# Designing a nanobody against a VRR-NUC domain-containing protein

The target was a VRR-NUC domain-containing protein from Enterobacterales, possibly one domain of a longer chain.

Target sequence: MEEQAALIEWADKTVIDGIRIGDYLIHIPNEGKRGPKAAIDAKRLGVRAGVPDLFLVLPRGGYAGLWVEMKSNTGIPSSVQIKWMNKLICEGYAVALCHGFRRGKDSIMKYIAK

The binder was a 120-residue nanobody, numbered sequentially rather than by an antibody scheme.

Starting sequence: QWQLVESGGGLVQAGGSLRLSCTASGFTFSIDPRGWYRQTAGNEREWVALIPDDGSTDYADSVKGRFTISRDNAKNTVYLQMNSLKPEDTAVYYCTALDFRSVYLVKRYWGQGTPVTVSS

The predicted pose of the binder on its target:
Amino acid sequence: MEEQAALIEWADKTVIDGIRIGDYLIHIPNEGKRGPKAAIDAKRLGVRAGVPDLFLVLPRGGYAGLWVEMKSNTGIPSSVQIKWMNKLICEGYAVALCHGFRRGKDSIMKYIAK
Amino acid sequence: QWQLVESGGGLVQAGGSLRLSCTASGFTFSIDPRGWYRQTAGNEREWVALIPDDGSTDYADSVKGRFTISRDNAKNTVYLQMNSLKPEDTAVYYCTALDFRSVYLVKRYWGQGTPVTVSS
């Protein structure tokens, strides 16, 4: 959470080639605990388990956009996360698995530079 | 350079069994997790089975109870045991792996595919 928040703050303050990164970086709110009713409501509204945390809606280098999965430790992606990563790559998106703020920042910068 | 080499495909009668194998080779990376997809003519590849590094298994509903994925880490090999085969299982079967140790983007590897035909 703190590393992701730092990445969002950096993106909101960063302009590259006339583009403010934070204007194109969105959070997919699919994490956190929910009670049974809240989980049912979220599913009915299209919250999907395993979707990566962040999406950068800029096409670059032949990719339709960049999805970023933020990891704060050595955890292995879950089965549902792996299925989403495979689907996204198949559809022409880039995917990055980032352990912390620096990896996230570096991946986004490298992606935007084409 | 990583390679994924599938084997074990072929022609089999409905109700029969086949065992697919996929061996990964490469000296600088551990490729994980591993899985199987399949593709019928004119359609997108569909997920069949997945075995992440922790050994848990997950299956598409259409194959649950009939297919079993397993891995032998010493041989760097993933298996798909396909039992009670149906004509609907006819497809090219692809082994896949994700490389999470890349410094930048997650890399996805595919094998060349091994055709499976289930005759009625």

The site on the target combined a helix bearing Ser79, Ile82, Lys83, Asn86 and Ile89 with a hydrophobic strand running from Ala94 to Leu97. Loops and a second, basic helix bordered it.

All structures and effects on binding described here were computed, not measured. Each candidate was built on the best design so far, called the template.

## Leu105Ile + Val106Ile

Predicted binding after Leu105Ile + Val106Ile was about the same, so the template stayed. In CDR3, Ile105 still touched target Tyr63 and Ala94. Ile106 reached additional hydrophobic residues and preserved the backbone hydrogen bond to target Val95, but the wider packing brought no net gain.

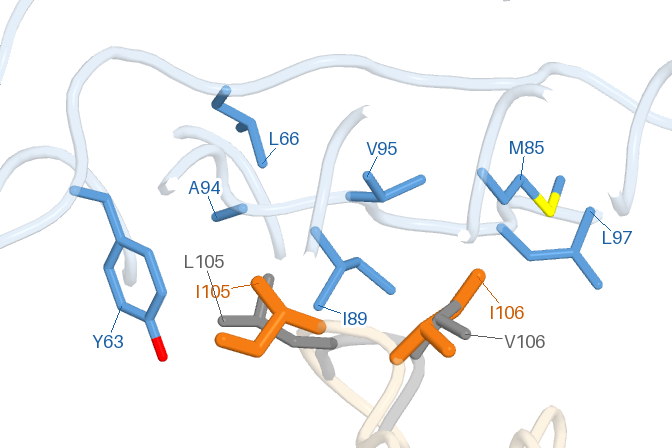
Leu105Ile + Val106Ile, with old side chains gray, new ones orange and target residues, including Tyr63, Ala94 and Val95, blue. Dashes in these pictures mark polar contacts in a single prediction; the text goes by what most predictions agree on, which may be fewer bonds.

## Pro33Ala + Asp58Asn

With Pro33Ala + Asp58Asn, the modelled complex stayed about as strong, and neither change was kept. Ala33 in CDR1 still met target Ile82. Asn58 in CDR2 gave up a hydrogen bond to target Ser79 and a salt bridge to Lys83, suggesting that neither was essential.

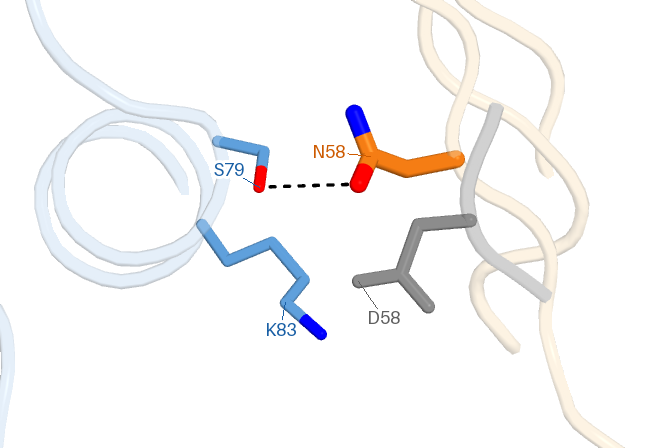
Asp58Asn beside target Ser79 and Lys83.

## Pro33Gly + Leu98Tyr

In terms of predicted binding, Pro33Gly + Leu98Tyr made the binder far inferior to the template. Pro33 had rested on target Ile82, and Leu98 of CDR3 on target Asn86, but the candidate could not be placed reliably. Glycine may have loosened CDR1, or tyrosine may have crowded the helix.

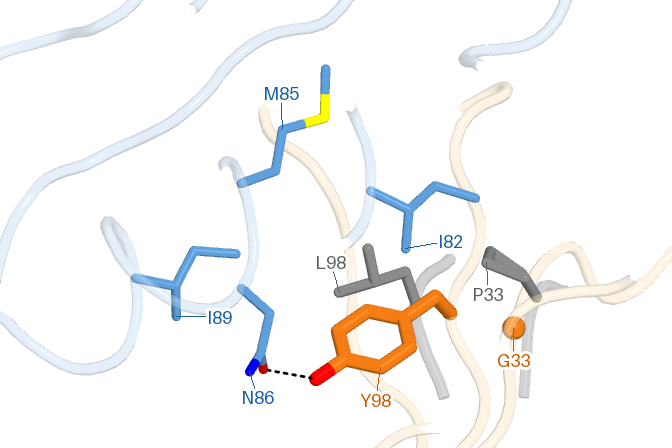
Pro33Gly + Leu98Tyr with target Ile82, Met85, Asn86 and Ile89.

## Thr96Ser + Tyr104Asp

Thr96Ser + Tyr104Asp was predicted to enhance affinity, and both CDR3 changes entered the template. Tyr104 had lain against target Ser107, Lys110 and Tyr111, whereas Asp104 formed a salt bridge with Lys110. Ser96 made no lasting contact.

Elsewhere, binder Tyr37 gained a hydrogen bond to target Asn86, and binder Glu44 no longer sat near the like-charged target Glu91. An acid plausibly suited the basic patch, although neither change was tested alone.

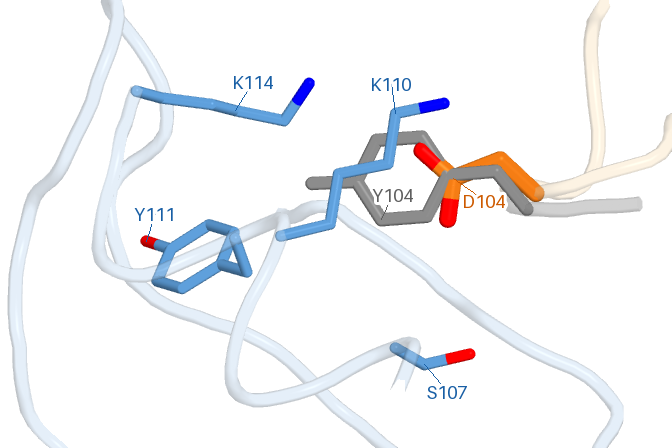
Tyr104Asp among target Ser107, Lys110, Tyr111 and Lys114.

## Pro52Asn + Arg108Asn

Against the target, Pro52Asn + Arg108Asn was predicted to perform better than the template, and replaced it. In CDR2, Asn52 traded proline's contacts with target Ser79 and Ile82 for a hydrogen bond to the Pro77 backbone, while binder Asp54 settled against target Ile76. In CDR3, Asn108 lost arginine's bond to the backbone of target Asn86 but still hydrogen-bonded to that residue. Short amides appeared to suit both places.

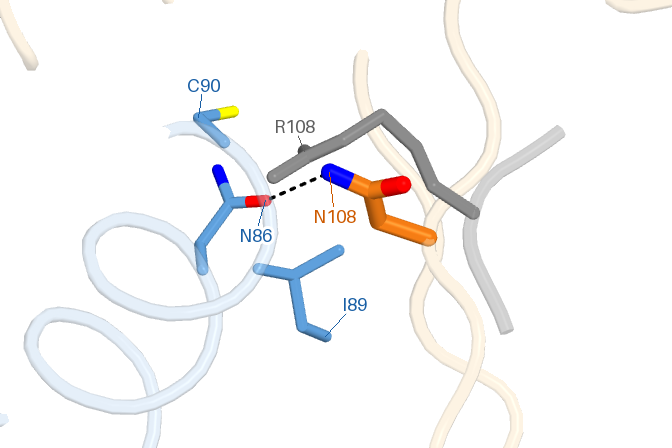
Arg108Asn near target Asn86, Ile89 and Cys90.

## Leu50Val + Asp54Asn

Computed binding after Leu50Val + Asp54Asn was essentially unchanged, and the template stood. In CDR2, Val50 still touched target Ser79 and Ile82, and Asn54 still met target Ile76. These contacts apparently required neither leucine's length nor aspartate's charge.

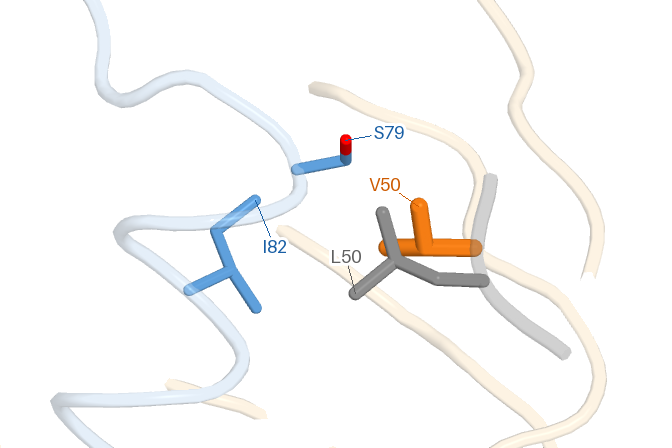
Leu50Val beside target Ser79 and Ile82.

## Asp58Pro + Leu98Tyr

Owing to Asp58Pro + Leu98Tyr, the modelled complex weakened greatly. Asp58 had engaged target Ser79 and Lys83, and Leu98 had touched target Ile82 and Asn86, but now no trustworthy arrangement emerged. This repeat with Tyr98 cast suspicion on its bulk, though proline could also have distorted CDR2.

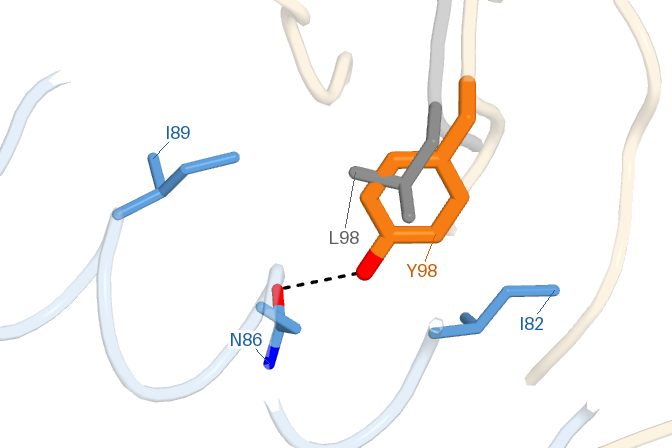
Leu98Tyr with target Ile82, Asn86 and Ile89.

## Arg34Met + Val106Ile

In expected binding, Arg34Met + Val106Ile was on par with the template, which was retained. Neither side chain at CDR1 position 34 steadily touched the target. Ile106 kept the backbone bond to target Val95 and added contacts with Met85 and Leu97, again without evident benefit.

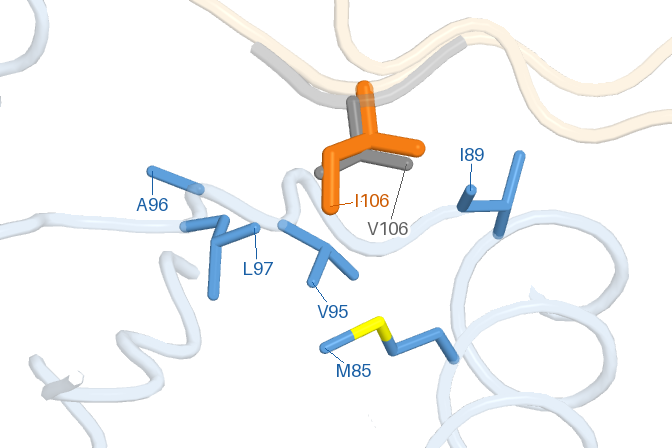
Val106Ile among target Met85, Ile89, Val95 and Leu97.

## Asp53Ser + Asn108Arg

Asp53Ser + Asn108Arg was computed to be roughly affinity-neutral and was not adopted. CDR2 position 53 only grazed target Ile76 either way. Arg108 lost the hydrogen bond to target Asn86 but reached Cys90, and binder Asp104 lost its salt bridge to target Lys110. New packing may have offset the polar losses.

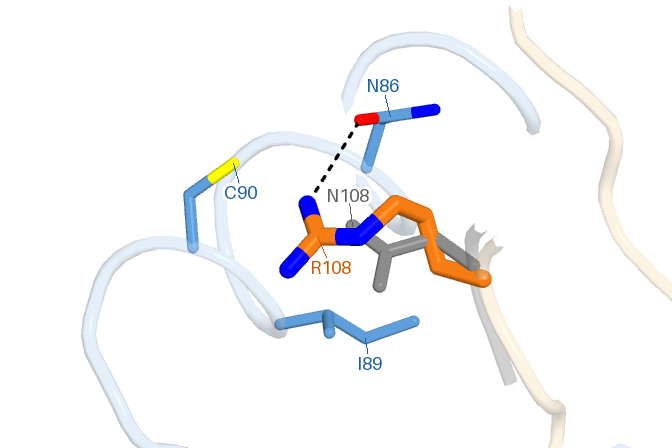
Asn108Arg near target Asn86, Ile89 and Cys90.

## Asp53Ser + Phe100Leu

The Asp53Ser + Phe100Leu candidate performed better in the predictions and became the template. Ser53 remained peripheral, while Leu100 in CDR3 kept phenylalanine's contacts with target Pro77 and Leu97 but not Met85. The contacts did not explain the gain, although a smaller side chain might have fitted more easily.

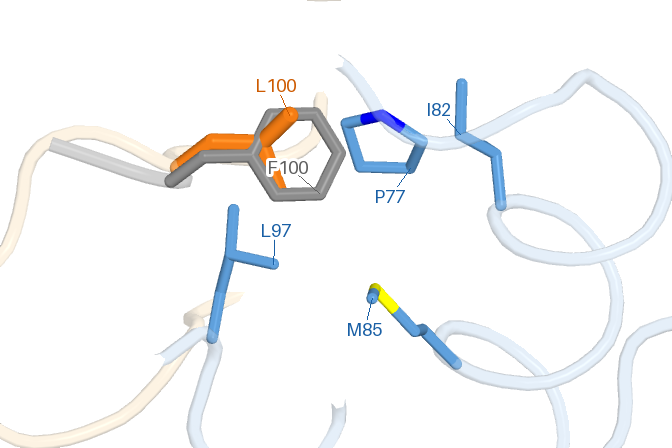
Phe100Leu among target Pro77, Ile82, Met85 and Leu97.

## Leu105Pro + Val106Ile

Predicted binding after Leu105Pro + Val106Ile was weaker. Pro105 touched target Ala94 but no longer Tyr63, while Ile106 preserved the backbone bond to target Val95. Since Ile106 had appeared in neutral candidates, proline was the likelier cause, perhaps through its short reach and constrained backbone.

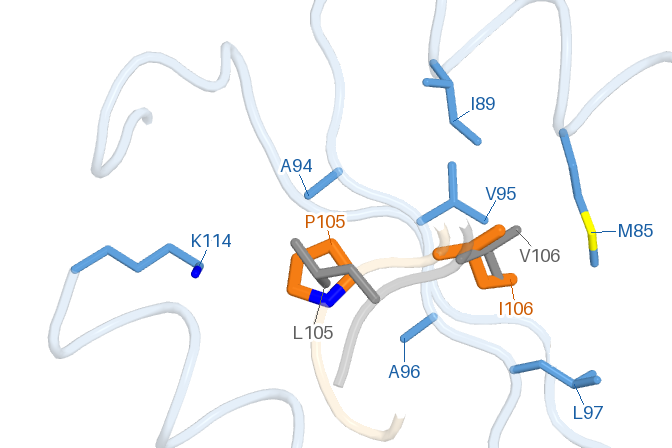
Leu105Pro + Val106Ile along target Ala94, Val95, Ala96 and Leu97.

## Asn52Gln + Asn108Trp

Owing to Asn52Gln + Asn108Trp, the modelled complex weakened. Gln52 still bonded to the backbone of target Pro77. Trp108 spread over target Ile82, Asn86 and Ile89, but Asn86 lost its hydrogen bonds to binder positions 37 and 108. Covering a polar group while removing its partners may have been costly.

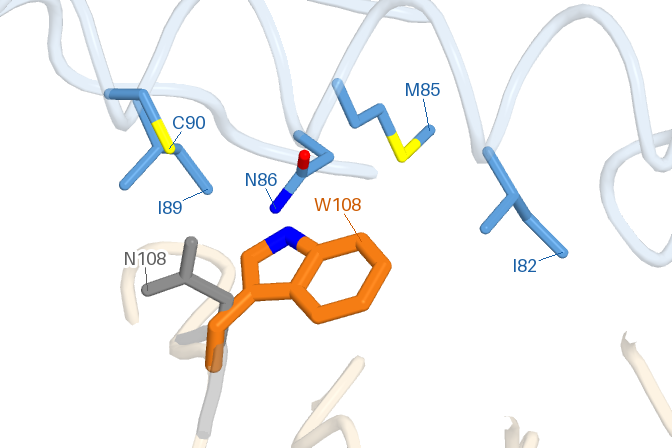
Asn108Trp near target Ile82, Asn86 and Ile89.

## Leu100Met + Leu105Trp

In terms of predicted binding, Leu100Met + Leu105Trp left the binder inferior to the template. Met100 kept leucine's partners. Trp105 extended beyond target Tyr63 and Ala94 to Leu66 and the region around Lys110, while binder Val106 lost contact with target Ala96. The large ring may have disturbed its neighbour's fit.

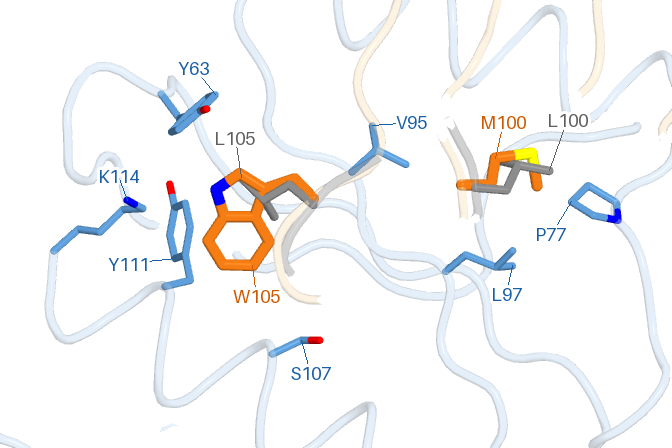
Leu100Met + Leu105Trp with target Tyr63, Pro77, Leu97 and Tyr111.

## Ser53Leu + Leu105Arg

Ser53Leu + Leu105Arg was predicted to reduce affinity sharply. Leu53 made no persistent contact. Arg105 hydrogen-bonded to target Tyr63 but left Ala94 and brought positive charge close to Lys114. Repulsion and lost hydrophobic packing were plausible causes, as was the loss of the bond from binder Tyr37 to target Asn86.

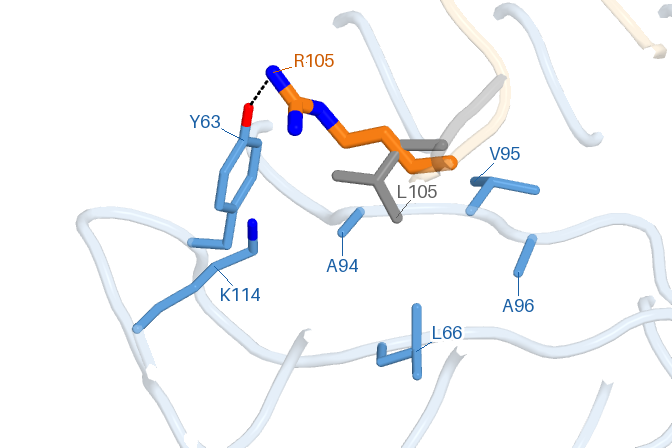
Leu105Arg among target Tyr63, Ala94 and Lys114.

## Asn52Asp + Lys107Ser

Against the target, Asn52Asp + Lys107Ser was predicted to perform far worse than the template. CDR3 position 107 only brushed target Ile89 before and after. Asp52 lost the bond to the target Pro77 backbone, and binder Asp54 left target Ile76. Unlike asparagine, charged aspartate cannot donate a hydrogen bond to a carbonyl, which probably mattered here.

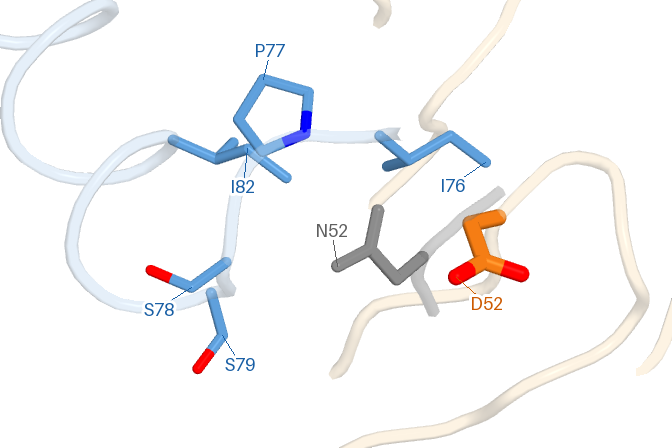
Asn52Asp beside target Ile76, Pro77 and Ser79.

## Asn52Ile + Asn108Trp

Computed binding after Asn52Ile + Asn108Trp was much weaker. Ile52 leaned on target Ser79 and Ile82 without bonding to Pro77, and Trp108 again offered target Asn86 no hydrogen bond. The milder loss with Gln52 alongside the same tryptophan suggested that a donor at position 52 was valuable.

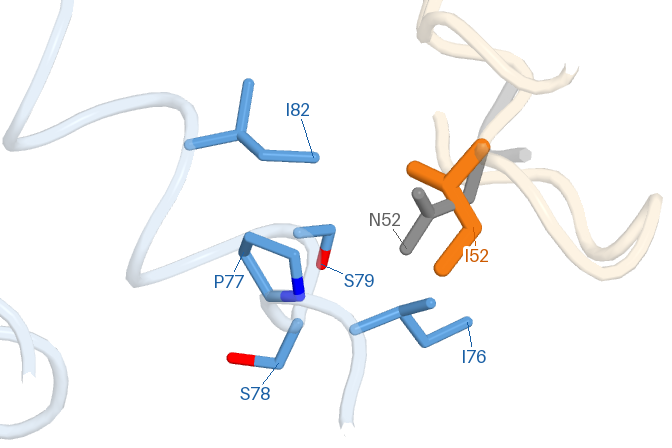
Asn52Ile beside target Pro77, Ser79 and Ile82.

## Pro33Met + Asn52Gln

Owing to Pro33Met + Asn52Gln, the predicted complex weakened. Met33 still touched target Ile82, and Gln52 still bonded to target Pro77, so the contacts offered no explanation. Longer, more flexible side chains may have cost more to hold in place.

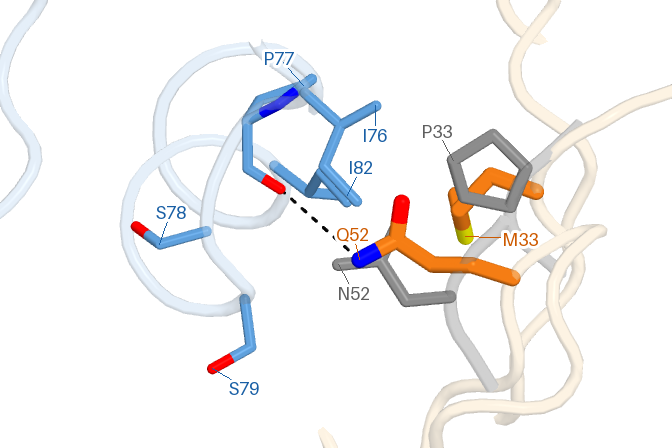
Pro33Met + Asn52Gln near target Pro77, Ser79 and Ile82.

## The final design and what the target wanted

The best design was the template established by Asp53Ser + Phe100Leu. It carried Pro52Asn + Asp53Ser + Thr96Ser + Phe100Leu + Tyr104Asp + Arg108Asn and was predicted to bind far better than the start, with a confidently modelled interface.

Final sequence: QWQLVESGGGLVQAGGSLRLSCTASGFTFSIDPRGWYRQTAGNEREWVALINSDGSTDYADSVKGRFTISRDNAKNTVYLQMNSLKPEDTAVYYCSALDLRSVDLVKNYWGQGTPVTVSS

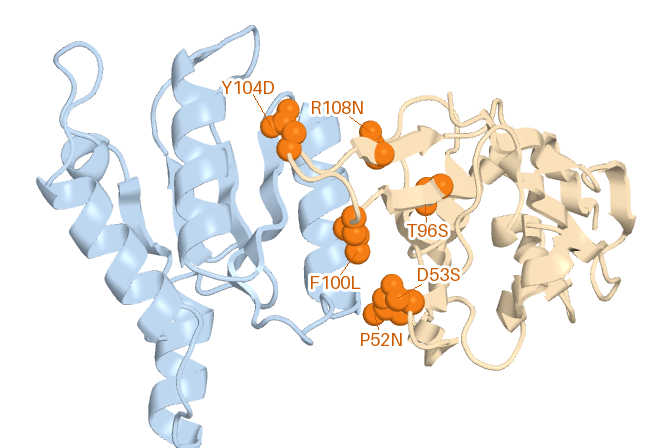
The final complex, with the target pale blue, the binder pale orange and side chains differing from the start as orange spheres.

The predictions favored a core of moderately sized hydrophobic side chains. Binder Pro33, Leu50 and Leu98 gathered around target Ile82, binder Leu100 met target Pro77 and Leu97, and binder Leu105 met target Tyr63 and Ala94. Binder position 106, as valine or isoleucine, paired its backbone with target Val95.

Around that core, they favored compact polar groups: binder Asn52 donating to the backbone of target Pro77, binder Tyr37 and Asn108 bonding to target Asn86, and binder Asp104 pairing with target Lys110 and Lys114. Conservative changes at binder positions 50, 54 and 58 were tolerated, as was arginine at 108.

They disfavored binders with tyrosine at 98, tryptophan at 108, proline, tryptophan or arginine at 105, or aspartate, isoleucine or glutamine at 52. Because changes came in pairs, these preferences remained inferences. Overall, the predictions favored matching size, charge and hydrogen bonding over simply touching more of the target.